Scientist: How does a nanobody grip a patch of helices made largely of alanine, with so little side chain to hold and charged residues nearby? The target is a DUF3811 domain-containing protein from Gammaproteobacteria.

Its sequence is: MNRLTNLTPAEKKFIDDAIAAAERAAGKKLNQPNRHIVLNRARAQIESQRYADRQRALREDERQQSDFAWSRPRAPRR

The starting nanobody is: EVQLQESGGGLVQAGGSLRLSCAASGSISSFFWVGWYRQAPGKQREVVAVIILGDIILYVDSVKGRFTISRDNAKNTVYLQMNSLKPEDTAVYYCNVGKIGSSGYDEWGKGTLVTVSS

Folding the sequences together gives this model.
Amino acid sequence: MNRLTNLTPAEKKFIDDAIAAAERAAGKKLNQPNRHIVLNRARAQIESQRYADRQRALREDERQQSDFAWSRPRAPRR
Amino acid sequence: EVQLQESGGGLVQAGGSLRLSCAASGSISSFFWVGWYRQAPGKQREVVAVIILGDIILYVDSVKGRFTISRDNAKNTVYLQMNSLKPEDTAVYYCNVGKIGSSGYDEWGKGTLVTVSS
């Protein structure tokens, strides 16, 4: 699935910033094929970030439950 | 924050070749763009070649077919292979990389001089 729904304002800005940065770096406006590639890659990065955030939250939840159950010292790893 | 060092510039006869290197002090795989720019005396800096998102490659029309940008992420290095050089390619060549987002920034190298004599 390469399309995302329910983009946050920050995610929409990231997409807009990606197009603007690509055109600044290239010194010209992107043609439609290159614009589509940038959009698809920016959306893929958003999905990867959403996945990573969800996994980080799950590991933090598991770590806090483990700390509560065993009263172990503060853990440096996640 | 990354530091960039260009090398490979010099004096070359028209029709000749040079390979520029841009060594980065850190990872370049996370940059949104990496590219080469040039500035001739009395002119504004212009894009030569850029890699966007790792796979969109764009060239200014005057170098298309003669110059090739590439990168080696394991070595944190960006290259510009310049073939069939012309006197109009004479300029200081700069490497530039950039990130976007809330912590976005870009970094420039110090430049390397390329002089193409007829």
């Amino acid at each position: 699935m390469n399309r995302l729904t329910n983009l946050t304002p920050a995610e929409k800005k990231f997409i807009d910033d990606a197009i603007a940065a690509a055109e600044r770096a290239a010194g010209k406006k992107l043609n439609q094929p290159n614009r589509h590639i940038v959009l698809n890659r920016a959306r893929a990065q958003i999905e990867s970030q959403r996945y990573a955030d969800r996994q980080r939250a799950l590991r933090e939840d598991e770590r806090q439950q483990s700390d509560f159950a065993w009263s172990r010292p503060r853990a440096p790893r996640r | 924050e990354v530091q960039l060092q260009e090398s490979g510039g010099g004096l070359v006869q028209a029709g000749g070749s040079l390979r520029l290197s841009c060594a980065a002090s850190g990872s370049i795989s996370s940059f949104f763009w990496v590219g080469w720019y040039r500035q001739a005396p009395g002119k504004q800096r212009e894009v030569v070649a850029v890699i966007i998102l790792g796979d969109i490659i764009l060239y200014v029309d005057s170098v298309k077919g003669r110059f090739t940008i590439s990168r080696d992420n394991a070595k944190n290095t960006v290259y510009l292979q310049m073939n069939s050089l012309k006197p109009e390619d004479t300029a200081v060549y700069y490497c530039n990389v950039g990130k976007i987002g809330s912590s976005g920034y870009d970094e420039w190298g110090k430049g390397t001089l390329v002089t193409v004599s007829s």

Colleague: Alanine leaves a shallow, nonpolar surface, so the binder has to supply the shape. Every structure and change in binding here is computed, not measured. Numbering runs sequentially along each chain rather than by an antibody scheme, and the reference is the best design so far.

Scientist: The first trial is Ile28Leu in the binder's CDR1, where isoleucine makes no steady target contact. How does its predicted affinity compare with the start?

Colleague: It outperforms the start and becomes the reference. Leucine makes no steady contact either, so the contacts don't explain the gain.

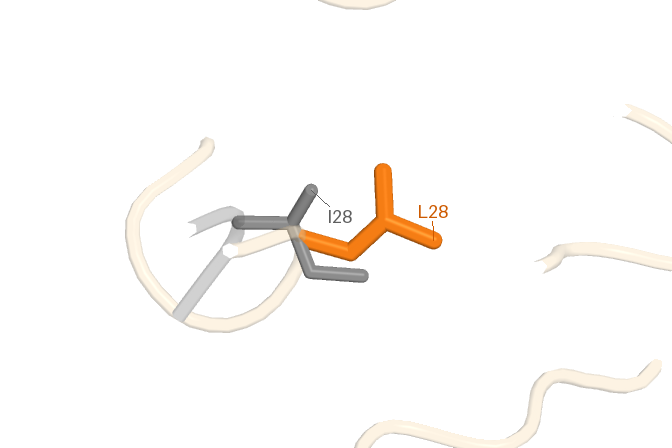
Ile28Leu, with no target residue near enough to draw; close-ups show the old side chain in gray, the new in orange and target residues in blue. In every panel, a dashed line is a polar contact in that particular model; the text follows the consensus of the predictions, so the two can differ.

Scientist: Leu58 in CDR2 grazes the target's Ala26, Leu30 and Asn34, while Lys99 in CDR3 has no steady partner. If I introduce Leu58Phe and Lys99Arg, does predicted binding go down?

Colleague: Yes, it drops sharply, and no reliable complex emerges. A rigid ring may crowd position 58, but the two mutations can't be separated.

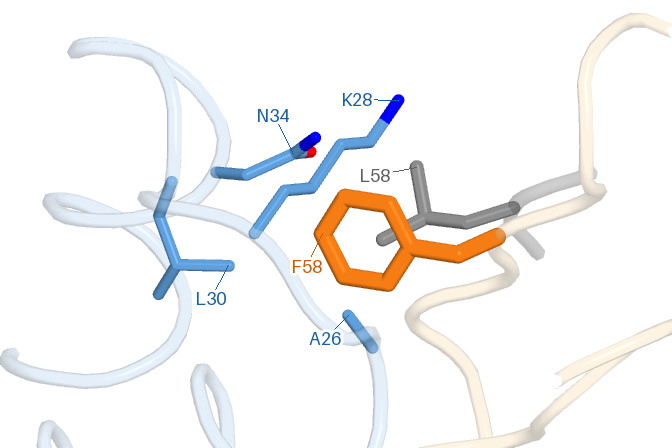
Leu58Phe with the target's Ala26, Lys28, Leu30 and Asn34.

Scientist: Leu53 in CDR2 rests against the target's Val38 and Arg41, and its backbone hydrogen-bonds to that arginine. Is Leu53Gly tolerated?

Colleague: No, predicted affinity is lost. The backbone bond survives but the packing disappears, which suggests that leucine's nonpolar side chain contributes in its own right.

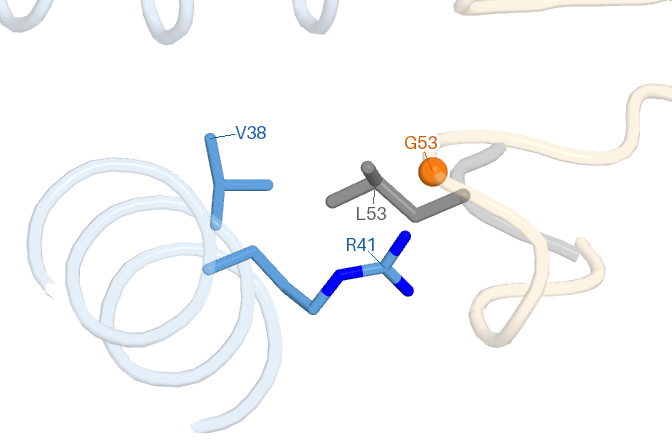
Leu53Gly with the target's Val38 and Arg41.

Scientist: Val50 in CDR2 sits against the target's Ala25. How does Val50Tyr compare with the reference?

Colleague: It falls far short in predicted affinity, and its placement on the target is uncertain. Alanine lets the helix come close, probably leaving no room for an aromatic ring.

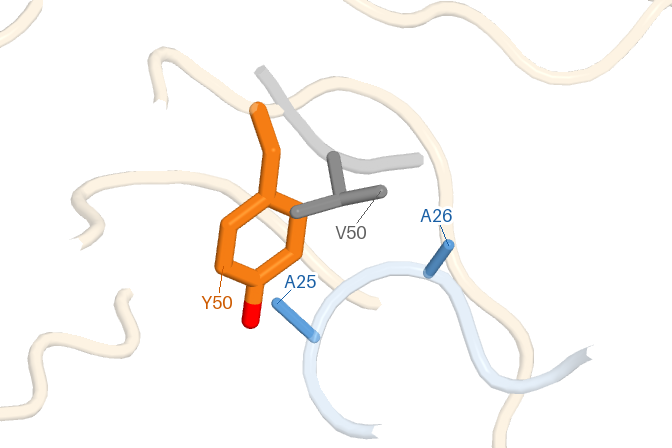
Val50Tyr with the target's Ala25 and Ala26.

Scientist: Take that valine together with CDR2's Ile56, which lies against the target's Asn34 and Ile37. With Val50Trp and Ile56Ser, does binding go down?

Colleague: Yes, it is predicted to drop steeply, with no dependable binding mode. Tryptophan may be too bulky, and serine gives up nonpolar surface. Either could be responsible.

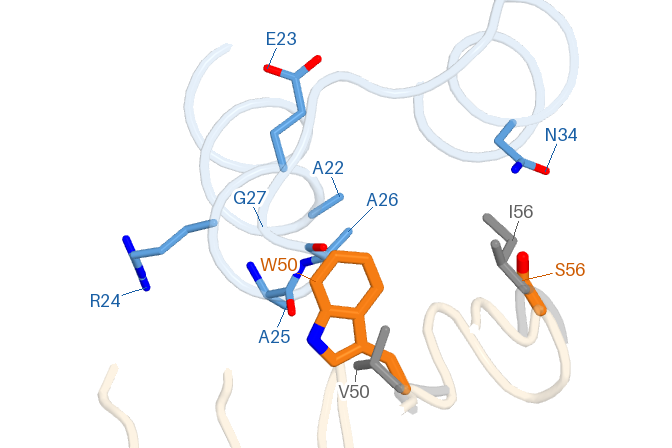
The Val50Trp and Ile56Ser variant laid onto the earlier design's pose, with target residues Ala22 through Gly27 and Asn34.

Scientist: Asp55 in CDR2 forms a salt bridge with the target's Arg41. Is Asp55Gly tolerated?

Colleague: No, much of the predicted affinity is lost, and the complex can't be modelled with confidence. Glycine removes the whole side chain and, next to the binder's Gly54, may loosen the loop, so this needn't be about charge.

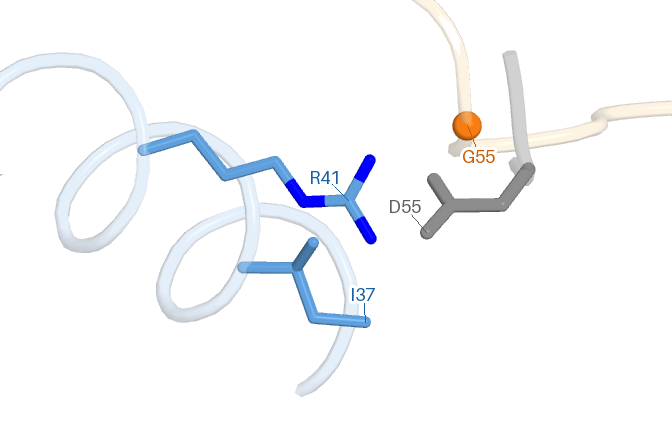
Asp55Gly with the target's Ile37 and Arg41.

Scientist: Back to Leu53, which leans on the target's Val38 and Arg41. How does Leu53Arg compare?

Colleague: It is predicted to fall well short of the reference, with no convincing fit. It probably trades useful nonpolar packing for a positive charge beside the target's own arginine.

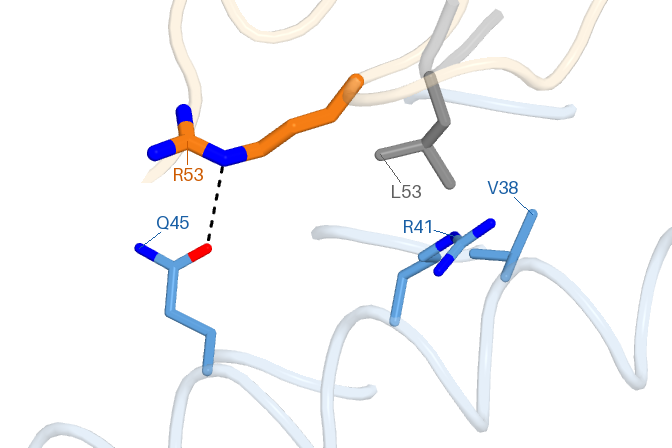
Leu53Arg with the target's Val38, Arg41 and Gln45.

Scientist: Gly54 in CDR2 has no steady contact, and Asp55 pairs with the target's Arg41. If I introduce Gly54Asn and Asp55Glu, does binding go down?

Colleague: No, it goes up in the prediction, and both mutations join the reference. Glu55 keeps the salt bridge and also reaches the target's Ile37, while Asn54 finds no steady partner. Glutamate's extra methylene may help, or asparagine may steady the loop; neither can take the credit alone.

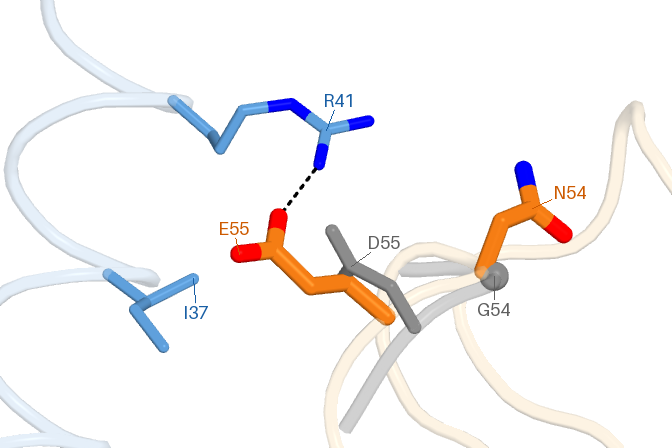
Gly54Asn and Asp55Glu with the target's Ile37 and Arg41.

Scientist: Ile56 contacts the target's Asn34 and Ile37, and Ile100 in CDR3 covers the target's Ala18. Are Ile56Glu and Ile100Phe tolerated together?

Colleague: No, predicted affinity falls heavily, and no trustworthy arrangement is found. A charge against the target's isoleucine could be costly, as could a ring squeezed against its alanine.

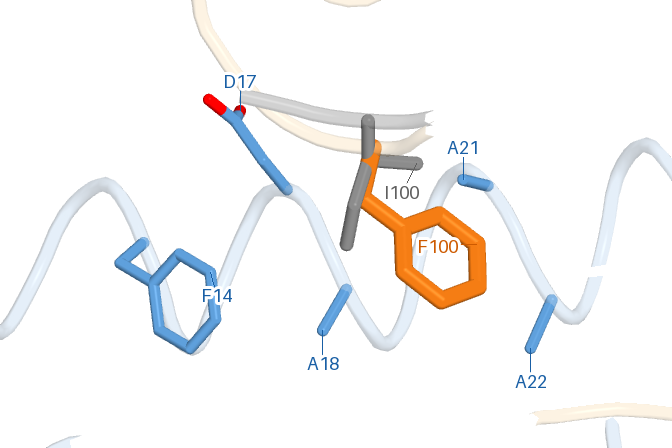
Ile100Phe with the target's Phe14, Asp17, Ala18, Ala21 and Ala22.

Scientist: How does Ile56Thr alone compare, given isoleucine's hold on the target's Asn34 and Ile37?

Colleague: It falls far below the reference in predicted affinity, without a settled position on the target. Threonine keeps the branching but is shorter and polar, so this spot seems to need isoleucine's hydrocarbon bulk.

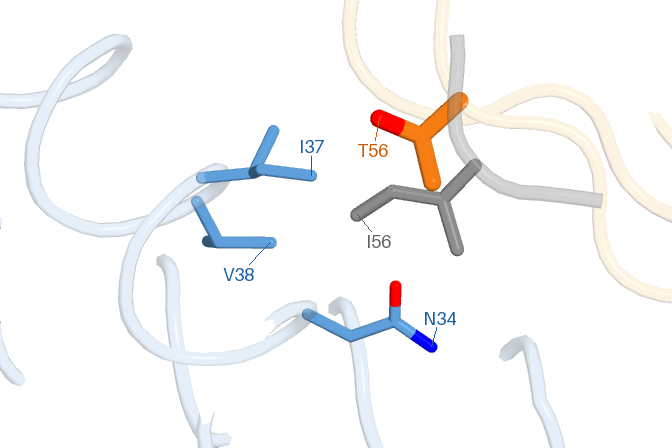
Ile56Thr with the target's Asn34, Ile37 and Val38.

Scientist: Glu55 touches the target's Ile37 and pairs with its Arg41. If I introduce Glu55Val, does binding go down?

Colleague: No, predicted binding holds about steady, and the reference keeps glutamate. Valine only brushes those residues, so the salt bridge appears dispensable here. Glycine's earlier loss may instead reflect having no side chain, though that design also lacked Asn54.

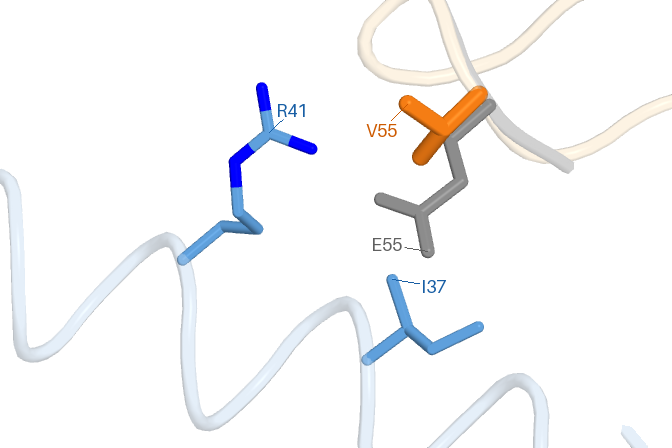
Glu55Val with the target's Ile37 and Arg41.

Scientist: Val50 now rests on the target's Ala26, and Leu53 still meets its Val38 and Arg41. Is Val50Met with Leu53Glu tolerated?

Colleague: No, the predicted loss is large. Met50 lies on the target's Ala25, and Glu53 keeps the packing and backbone bond with Arg41 but loses Val38. The binder's Ile52 gains contact with the target's Ala25 and Ala26, and its Leu58 with Ala26, yet framework Tyr37 loses its hydrogen bond to the Ala25 backbone. The fit seems to shift unfavorably, and either mutation could be the cause.

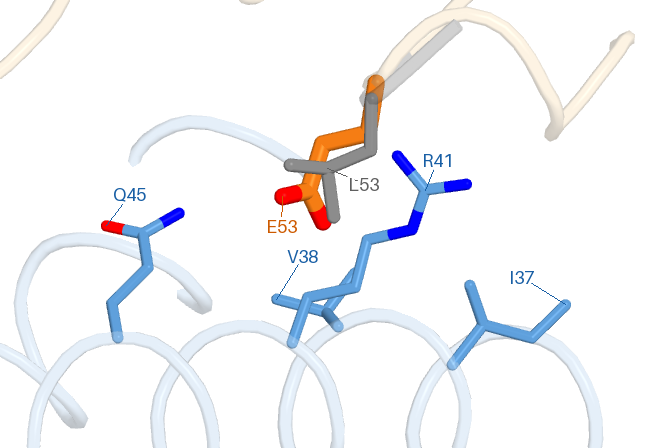
Leu53Glu with the target's Ile37, Val38, Arg41 and Gln45.

Scientist: With Val50 on the target's Ala26 and Ile56 on its Asn34 and Ile37, how do Val50Ile and Ile56His together compare?

Colleague: They are predicted to fall far short of the reference, with no credible complex. A polar ring at 56 may fit poorly, or even one extra carbon at 50 may be too much.

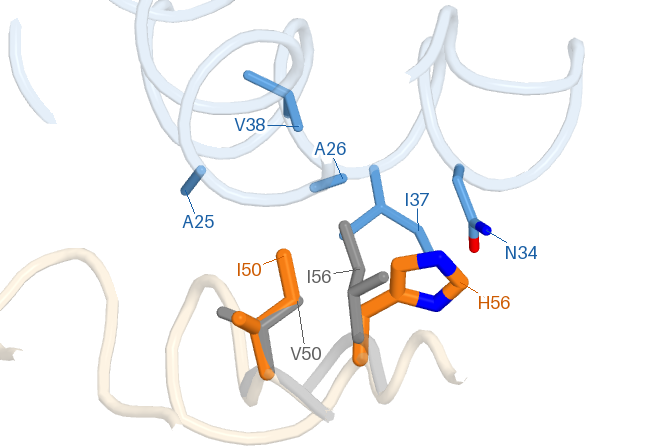
The Val50Ile and Ile56His variant laid onto the earlier design's pose, with the target's Ala25, Ala26, Asn34, Ile37 and Val38.

Scientist: Leu58 only skims the target's Ala26, Leu30 and Asn34. If I introduce Leu58Ser, does binding go down?

Colleague: No, it is predicted to go up, and this becomes the reference. Serine lightly touches the target's Ala26 and Lys28, while the binder's neighboring Tyr59 gains a backbone hydrogen bond to that lysine. A smaller side chain may let the target's loop draw closer.

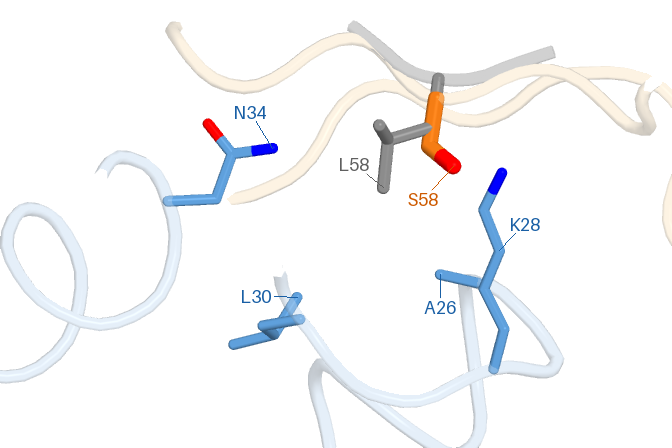
Leu58Ser with the target's Ala26, Lys28, Leu30 and Asn34.

Scientist: Given serine's light touch on the target's Ala26 and Lys28, is Ser58Trp tolerated?

Colleague: No, predicted affinity drops a long way. Tryptophan presses on both residues, but Tyr59's backbone bond disappears, and the binder's Lys64 is no longer near the target's Lys28. Separating those like charges should help, so the ring probably does greater harm by wedging the surfaces apart.

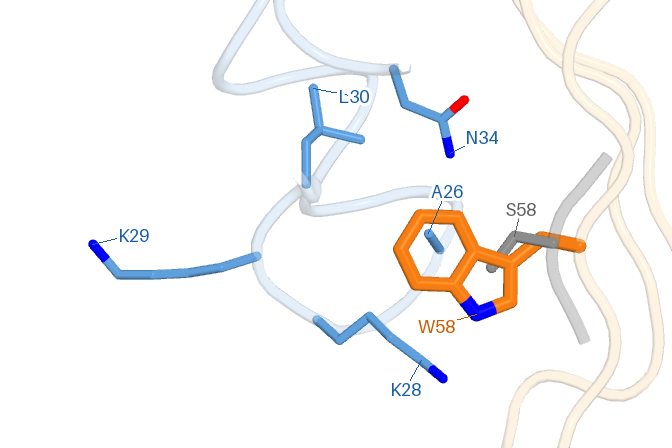
Ser58Trp with the target's Ala26, Lys28, Lys29, Leu30 and Asn34.

Scientist: Ile56 sits on the target's Asn34 and Ile37, and Ser58 beside its Ala26 and Lys28. How does Ile56Asn with Ser58Asp compare?

Colleague: It trails the reference by a wide margin in predicted affinity, and its binding mode is unresolved. Losing nonpolar bulk at 56 would echo the threonine result, though this trial alone can't assign the cause.

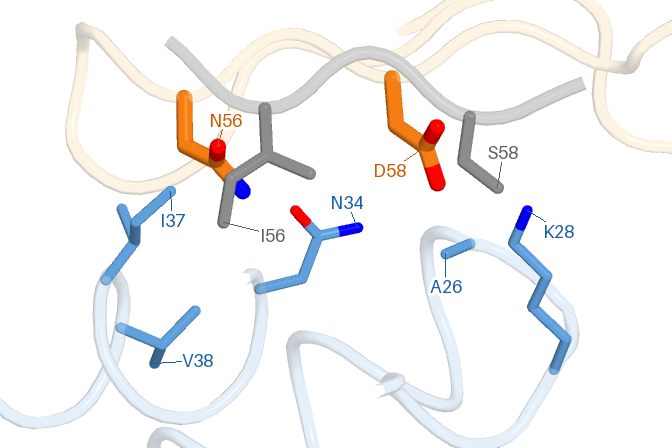
Ile56Asn and Ser58Asp with the target's Ala26, Lys28, Asn34, Ile37 and Val38.

Scientist: And if I introduce only Ser58Asp, replacing that slight contact with the target's Ala26 and Lys28, does binding go down?

Colleague: No, it holds roughly steady in the prediction, and serine stays. Aspartate forms a salt bridge with the target's Lys28 while Tyr59's backbone bond is lost, apparently an even trade. That points to Ile56Asn as the main problem in the previous pair.

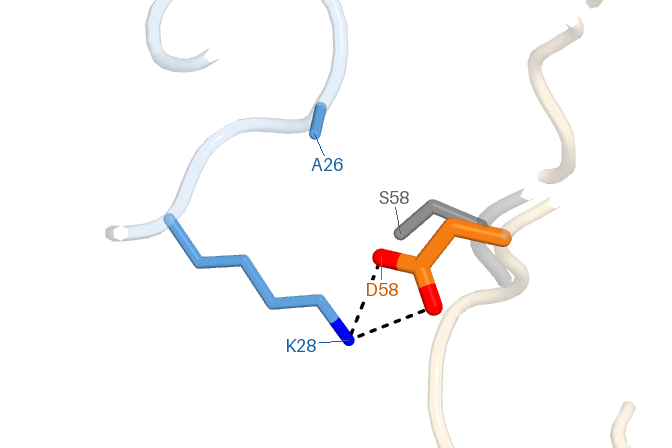
Ser58Asp with the target's Ala26 and Lys28.

Scientist: Phe32 in CDR1 lies across the target's Ala18, Ala21 and Ala22. Is Phe32Tyr tolerated?

Colleague: No, predicted affinity is greatly reduced, and no confident placement remains. The only addition is a hydroxyl, which may lack room or a hydrogen-bonding partner on this nonpolar patch.

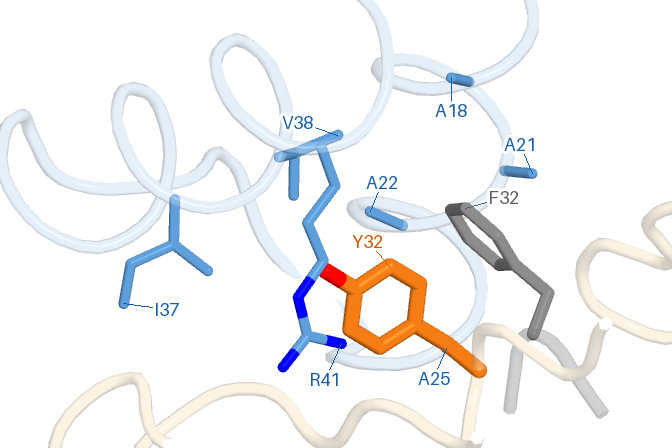
Phe32Tyr with the target's Ala18, Ala21, Ala22, Ala25, Ile37, Val38 and Arg41.

Scientist: Which design comes out best overall?

Colleague: The one carrying Ile28Leu, Gly54Asn, Asp55Glu and Leu58Ser. It is predicted to bind far better than the start, with a confidently modelled interface.

Its sequence is: EVQLQESGGGLVQAGGSLRLSCAASGSLSSFFWVGWYRQAPGKQREVVAVIILNEIISYVDSVKGRFTISRDNAKNTVYLQMNSLKPEDTAVYYCNVGKIGSSGYDEWGKGTLVTVSS

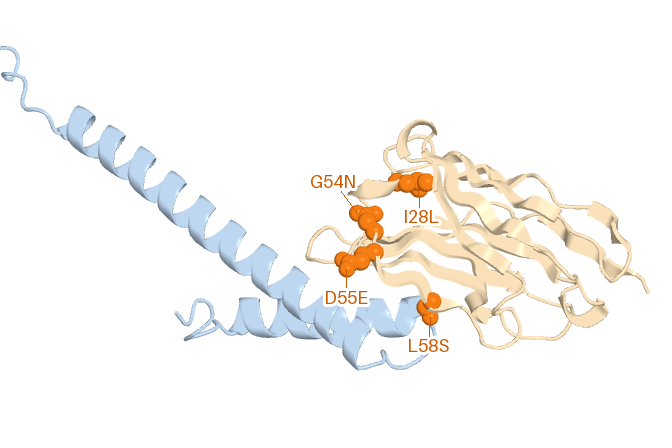
The final complex, with the target in pale blue, the binder in pale orange and side chains that differ from the start as orange spheres.

Scientist: So what does this target want from a binder?

Colleague: The predictions favor closely fitted nonpolar side chains. The binder's Phe32 covers the target's Ala18, Ala21 and Ala22, and its compact Val50 meets Ala25 and Ala26. On the other helix, Leu53 holds the target's Val38 and Arg41, and Ile56 its Asn34 and Ile37. The binder's Trp33, Val47, Ile52 and Ile100 complete the alanine cover, though none is varied alone. Hydrogen bonds add anchors, from the binder's Tyr37 to the target's Ala25 backbone, and from the backbones of Leu53 and Tyr59 to the target's Arg41 and Lys28.

Salt bridges appear optional: binder position 55 takes glutamate or valine, and 58 favors something small, such as serine or aspartate. The predictions argue against large rings at 50 or 58, a hydroxyl on Phe32, glycine at 53 or 55, arginine at 53, and polar replacements for Ile56.